Scientist: Which surface of the target, a fungal lipase-like domain-containing protein from Tylenchina, does this 79-residue minibinder cover? These are the starting sequences.

Target: MLLWNGGIKDAFFTSKNKNPNYEIWITGHSMGGALSSLMAGYLVQMGYASSSAVKLMTFGEPRNGHKDFANRFPSLVPWAYRVVHHNDYVPHSIPQELGYQHHRNEIWYNNTMAAGDPYIECDEPESMKCSNSVPADQWSILDHGGYFNKKTSCLKSASPLLL

Binder: QLIPVITFLPSDKDYEGLYFDKKGNLINKKGKIVEVSPGKKPSEMSKQDIIEFGYNLIVYLENADDDDEDFYDFFDLLQ

A model of the two together, with the target as the first chain:
């Protein structure tokens, strides 16, 4: 809500009013991914966008909501993909034991994510067929970068979160 | 037709978005073609094309001077 009231609301409606039939594609990496999924759900829940107009794609997203939010999310944002690179630690950093649960759907690249690499898609939020199957001793903060085999400023995006 | 691309960023004047032209080129607000575009119209993009485009856009924004500054401003606002 702070970011929404801090200016994003005006930018969103300016673009929406100019192009009312446009789709709204929302994306983010790491903490930006968690905020992207919350924003996507918020826009639909408040009636600012229809569920059919929103596409969400996130990369290395930490758990951002409780089970109730995760259960409601498919009706709010049916086109939503949470991408996980190999053994990325961040998606698992907030434990489920605290009542948190990922929203669906997961796309897990159990590989380096080179262009065209295969992935596993899981419709269940915490499916053991996707990255939730990775033992905790194999989680890697280095895999928080290298999405689609591209170096990111992982040090830069990790600085606010402590290395 | 143009489809706005919205990333979750902290400044409204830096994040009105990017636009697809009718040929599938991604155009920034300065009118320049952004090379991260798959060269397809949004209606022709597969699910995988859209997902890869989303990450390529994040990388593009991180490597631009404005995008680096916006990233830090965004994280500062979270504190």

Colleague: It covers a largely hydrophobic set of strands, with neighbouring helices and loops. The binder's first strand pairs with the target's backbone at W25, while its first helix lies across target W25, M57, F59 and F148. All structures and binding effects here come from computation rather than experiment.

Scientist: What does G54→L do? The glycine, in the binder's first helix, only grazes target T27, M57 and F59.

Colleague: It is predicted to strengthen binding, and this variant becomes the current lead. Leucine rests against those same residues, probably filling a space that glycine leaves over the target's strands. It also favors a helix more than glycine does, which may contribute.

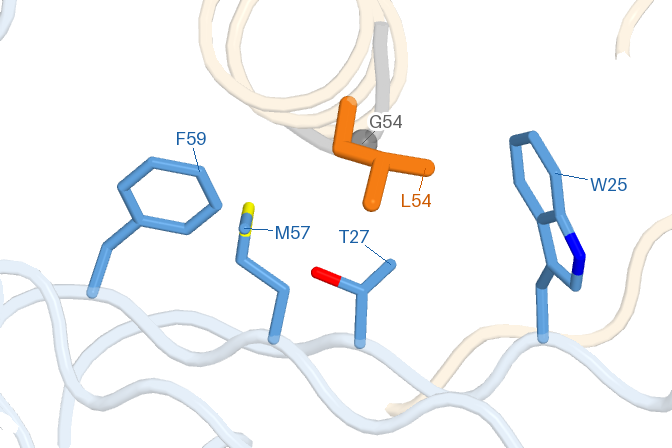
G54→L beside target W25, T27, M57 and F59, with the old side chain gray, the new one orange and target residues blue. In every panel, a dashed line is a polar contact in that particular model; some don't hold up in repeat predictions, and the text doesn't count them.

Scientist: With L54 in place, what about K29→R, at a binder loop position with no consistent target contact?

Colleague: Predicted binding stays about the same, so the lysine remains. Arginine doesn't engage the target either, and it preserves the positive charge, so the interface presumably sees little difference.

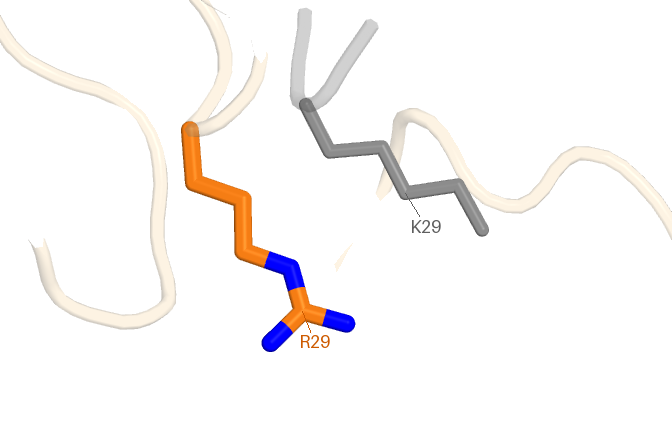
K29→R, with no target residue near enough to show.

Scientist: I51→F is in the first helix, where isoleucine nestles among target M57, F59, V83, I107, Y109, Y119 and F148. How does it fare?

Colleague: That change is predicted to weaken binding and is dropped. Phenylalanine reaches target Y81 but loses F59 and Y109, and binder K47 gives up its hydrogen bond to target Y81. The pocket seems to suit a compact, branched side chain better than a broad ring.

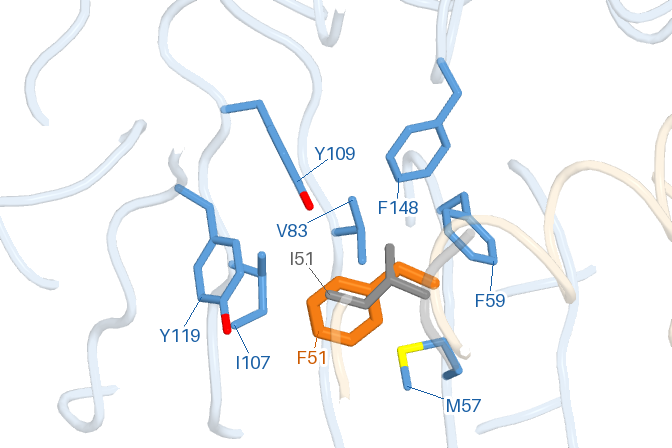
I51→F among target M57, F59, V83, I107, Y109, Y119 and F148.

Scientist: And I3→K, in the first strand? The isoleucine brushes target Y22.

Colleague: Binding is predicted to be essentially unchanged, and the current lead stands. Lysine finds no regular partner, and the binder settles in a different position. The light touch of the isoleucine probably contributes little in this design.

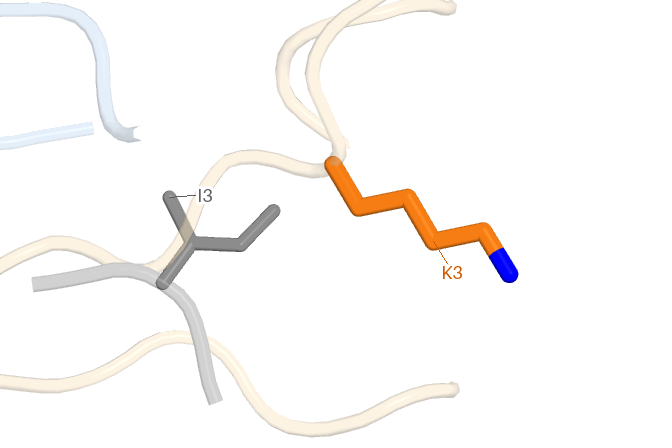
I3→K, with the old binder overlaid on the new pose and no target residue close enough to draw.

Scientist: What happens with I50→K? This isoleucine in the first helix lies against target W25, M57 and W79.

Colleague: There is no appreciable effect on predicted binding, so I50 stays. The binder shifts, and lysine keeps target W25 and W79 but loses M57. Its long hydrocarbon stem may partly substitute for isoleucine against the tryptophan rings.

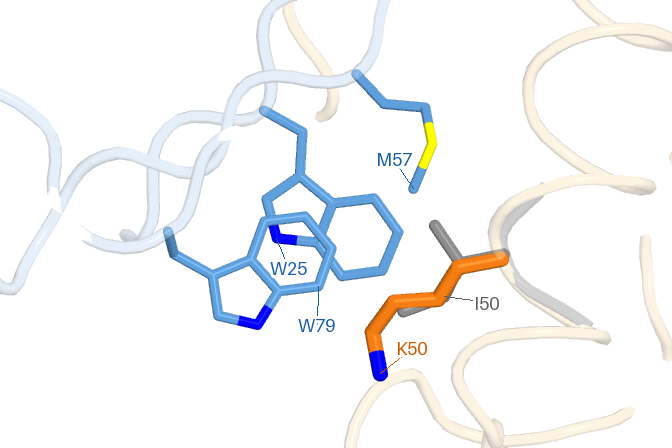
I50→K beside target W25, M57 and W79.

Scientist: In the same helix, E52→Y replaces a glutamate that touches target A115 and F148 and hydrogen-bonds to the backbone of target G116. What follows?

Colleague: Modelled binding holds about level, and the change is not kept. Tyrosine retains target A115 and F148 without the backbone bond, while binder N56 still touches target K150 but no longer hydrogen-bonds to it. The ring's surface may offset those losses, or these bonds may be worth little.

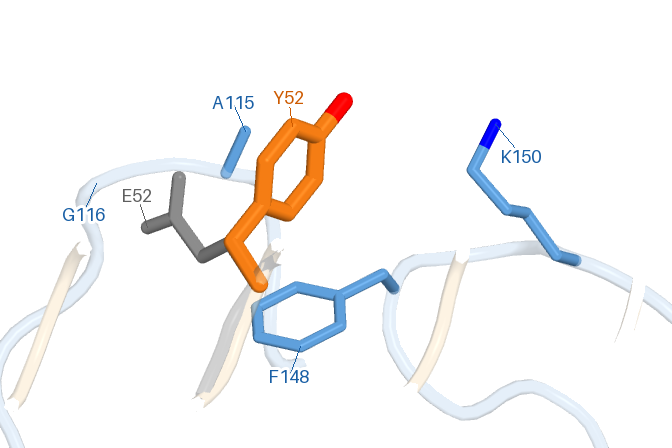
E52→Y with target A115, G116, F148 and K150.

Scientist: How about P10→N, at a loop proline in faint contact with target H29?

Colleague: It is predicted to neither strengthen nor weaken binding noticeably, so proline stays. Asparagine makes no lasting contact, which suggests the current lead depends little on that faint one.

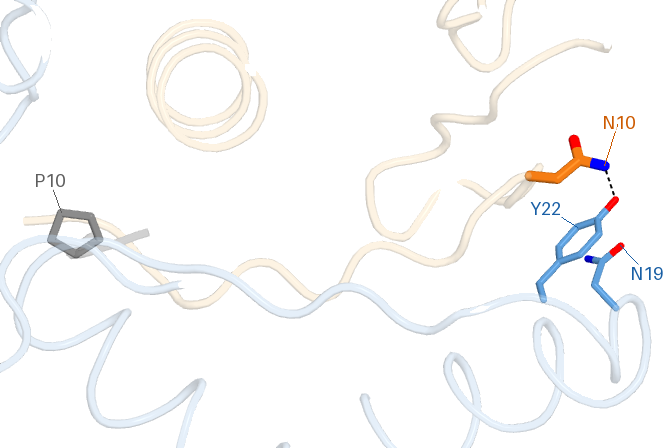
P10→N near target N19 and Y22, with the old binder overlaid on the new pose.

Scientist: M45→V/Q79→L changes two loop positions. The methionine leans on target W25, and the terminal glutamine has no settled partner. What is the result?

Colleague: Together they are predicted to weaken binding, and neither is kept. Valine loses target W25, and leucine only skims target L3 and I8. The binder moves, and its P42 and F53 also leave target W25, although its L54 gains that contact. Poorer coverage of the tryptophan is a plausible cause, but the two changes can't be judged separately.

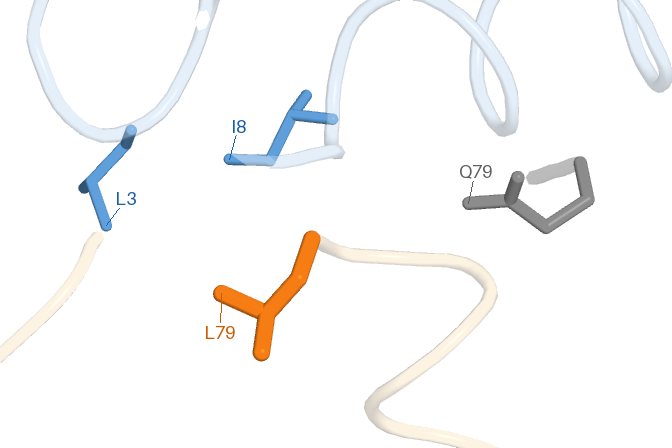
Q79→L near target L3 and I8, with the old binder overlaid on the new pose.

Scientist: What of F8→N/D12→M? Binder F8, in the first strand, contacts target I26, G32, S36 and M39 and pairs with the backbone of target T27. Binder D12, in the second strand, has no stable contact.

Colleague: Computed binding is about the same, and the current lead is retained. Neither new residue holds on to the target, and the binder repositions. The contacts don't explain why losing such a well-embedded ring costs so little.

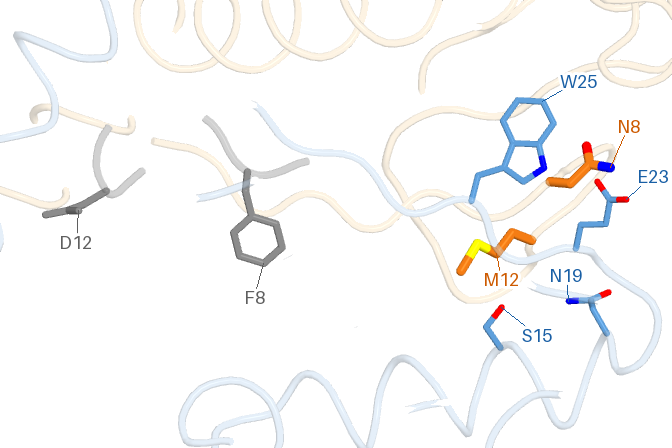
F8→N/D12→M with target S15, N19, E23 and W25, the old binder overlaid on the new pose.

Scientist: And F8→Y/D12→R, replacing that same embedded phenylalanine and unengaged aspartate?

Colleague: Again predicted binding hardly moves, and neither change is carried forward. The pose alters, leaving tyrosine just in reach of target G7 and A11 and arginine without a partner. Both variants may reflect alternative placements of the binder, so they don't show that the phenylalanine's site accepts polar groups.

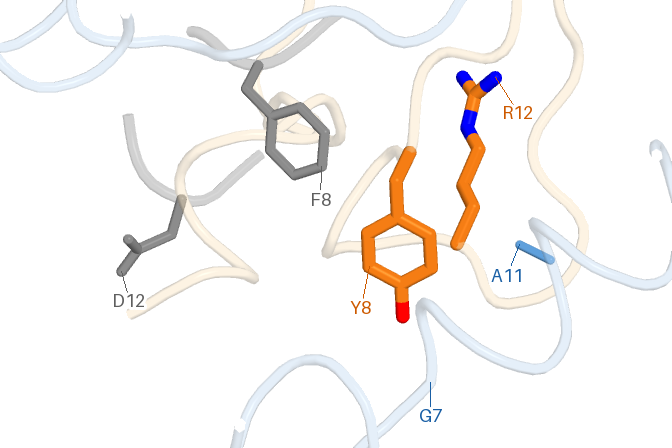
F8→Y/D12→R near target G7 and A11, with the old binder overlaid on the new pose.

Scientist: E16→L replaces a loop glutamate with no persistent target contact. How does that compare?

Colleague: It is predicted to strengthen binding greatly, and it joins L54 in the current lead. Leucine has no persistent contact either, but binder V5 now meets target W25, and binder I6 meets target I24. Removing a charge may help the first strand settle, though the contacts alone don't account for so large an effect.

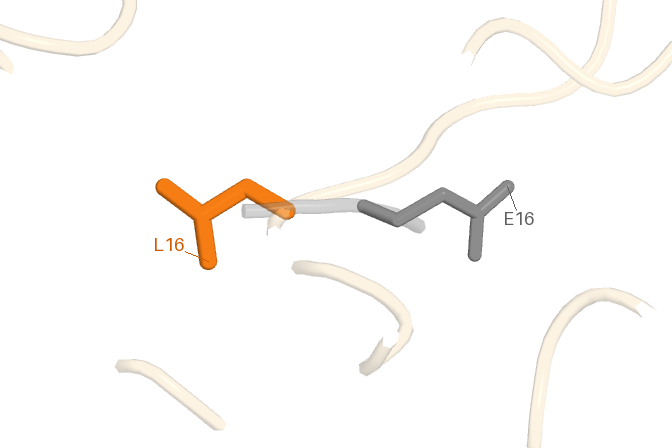
E16→L, with the old binder overlaid on the new pose and no target residue near enough to show.

Scientist: What does L54→F do to that design? The leucine sits against target T27, M57 and F59.

Colleague: Phenylalanine is predicted to weaken binding sharply, so leucine stays. The ring keeps those neighbours and adds target W25, but binder V5 loses that tryptophan and binder I51 loses target V83. It is probably too bulky, disturbing the fit around it even as it touches more of the target.

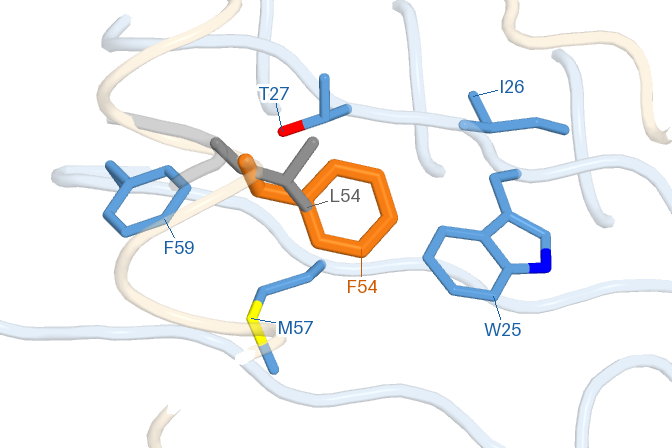
L54→F among target W25, I26, T27, M57 and F59.

Scientist: And L54→Y/F75→Y? The leucine has those same contacts, and binder F75, in the second helix, touches target I8.

Colleague: This pair is predicted to weaken binding greatly too, and is set aside. Binder Y54 contacts target W25, T27, M57 and F59 and hydrogen-bonds to the backbone of target K55, while binder Y75 disengages. Binder P4 also loses its backbone bond with target W25. Either change could contribute, but the phenylalanine variant suggests that a ring fits poorly at position 54.

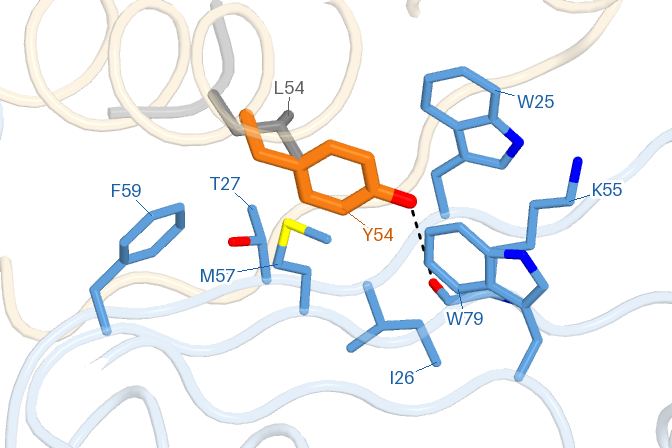
L54→Y among target W25, I26, T27, K55, M57, F59 and W79.

Scientist: D12→G/D14→V replaces two aspartates in the second strand, neither in regular contact with the target. What happens?

Colleague: The variant is predicted to strengthen binding by a wide margin, and both changes enter the current lead. Valine meets target I8, and glycine lightly brushes target L35. Binder F8 gains a backbone hydrogen bond with target H29, binder P10 touches that histidine, and binder I6 reaches target F12. Removing negative charges beside a hydrophobic surface may let the strand pairing extend, though neither change can be credited alone.

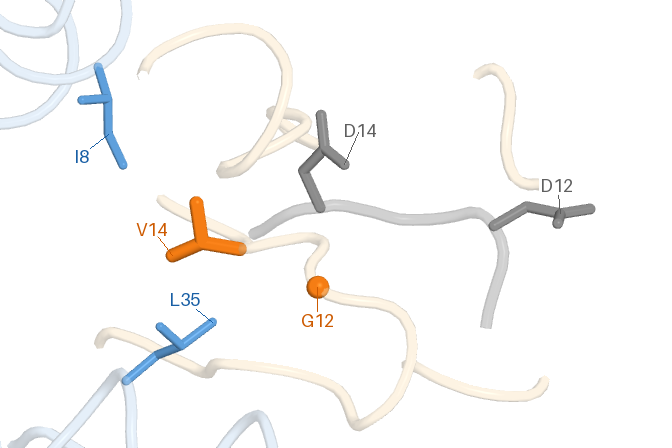
D12→G/D14→V beside target I8 and L35.

Scientist: What about E44→K, a charge reversal at a loop residue that doesn't engage the target?

Colleague: Expected binding is much the same, so glutamate remains. Lysine is equally unengaged and probably faces solvent. Binder I6 loses target F12 and binder V14 loses target I8, which suggests that neither contact is essential.

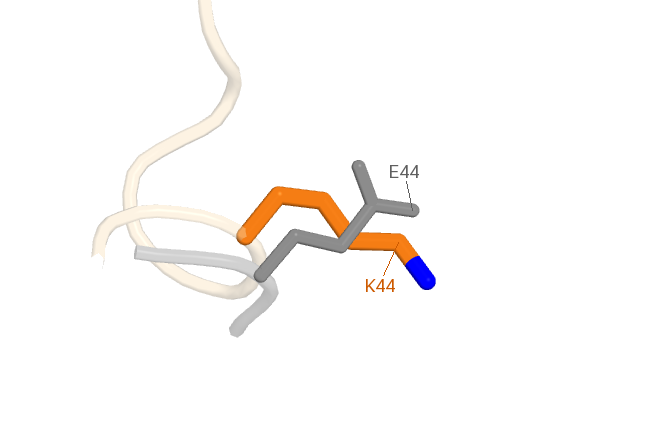
E44→K, with no target residue close enough to draw.

Scientist: How does F20→L/P42→L turn out? The phenylalanine, in the third strand, and the loop proline both rest on target W25.

Colleague: It leaves predicted binding roughly where it is, and the current lead stands. Binder L20 keeps the tryptophan contact, while binder L42 does not. The ring's other neighbours may cover it well enough.

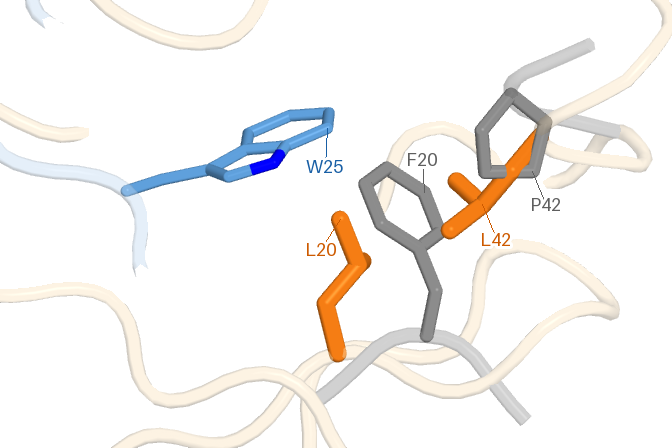
F20→L/P42→L around target W25.

Scientist: Which design comes out best overall?

Colleague: The one carrying D12→G/D14→V/E16→L/G54→L, a combination predicted to strengthen binding greatly relative to the start.

Its sequence: QLIPVITFLPSGKVYLGLYFDKKGNLINKKGKIVEVSPGKKPSEMSKQDIIEFLYNLIVYLENADDDDEDFYDFFDLLQ

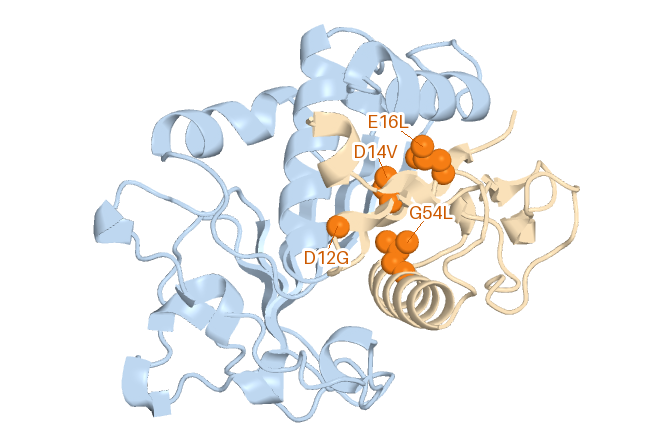
The final complex, with the target pale blue, the binder pale orange and side chains that differ from the start as orange spheres.

Scientist: So what does this target want from a binder?

Colleague: The predictions favor a paired strand beside a closely fitted helix. In the strand, binder I6 and F8 form backbone hydrogen bonds along target W25, T27 and H29 and supply hydrophobic side chains, although variants without F8 do about as well in other poses. Binder F20, I50 and F53 help give target W25 a nonpolar surround, with lysine tolerated at 50.

In the helix, the favored side chains are aliphatic and medium-sized: isoleucine at 51 and leucine at 54, both over target M57 and F59. Binder Y55 and I58 extend that patch. Around it, binder K47 forms a salt bridge with target E121, and binder Q48 and N56 hydrogen-bond to target Y109 and K150 respectively, though no variant replaces these polar residues.

The predictions also favor leucine over glutamate at binder position 16, and glycine with valine over the aspartates at 12 and 14. They argue against phenylalanine at 51, against either glycine or an aromatic ring at 54 and, more tentatively, against stripping several neighbours from target W25 at once.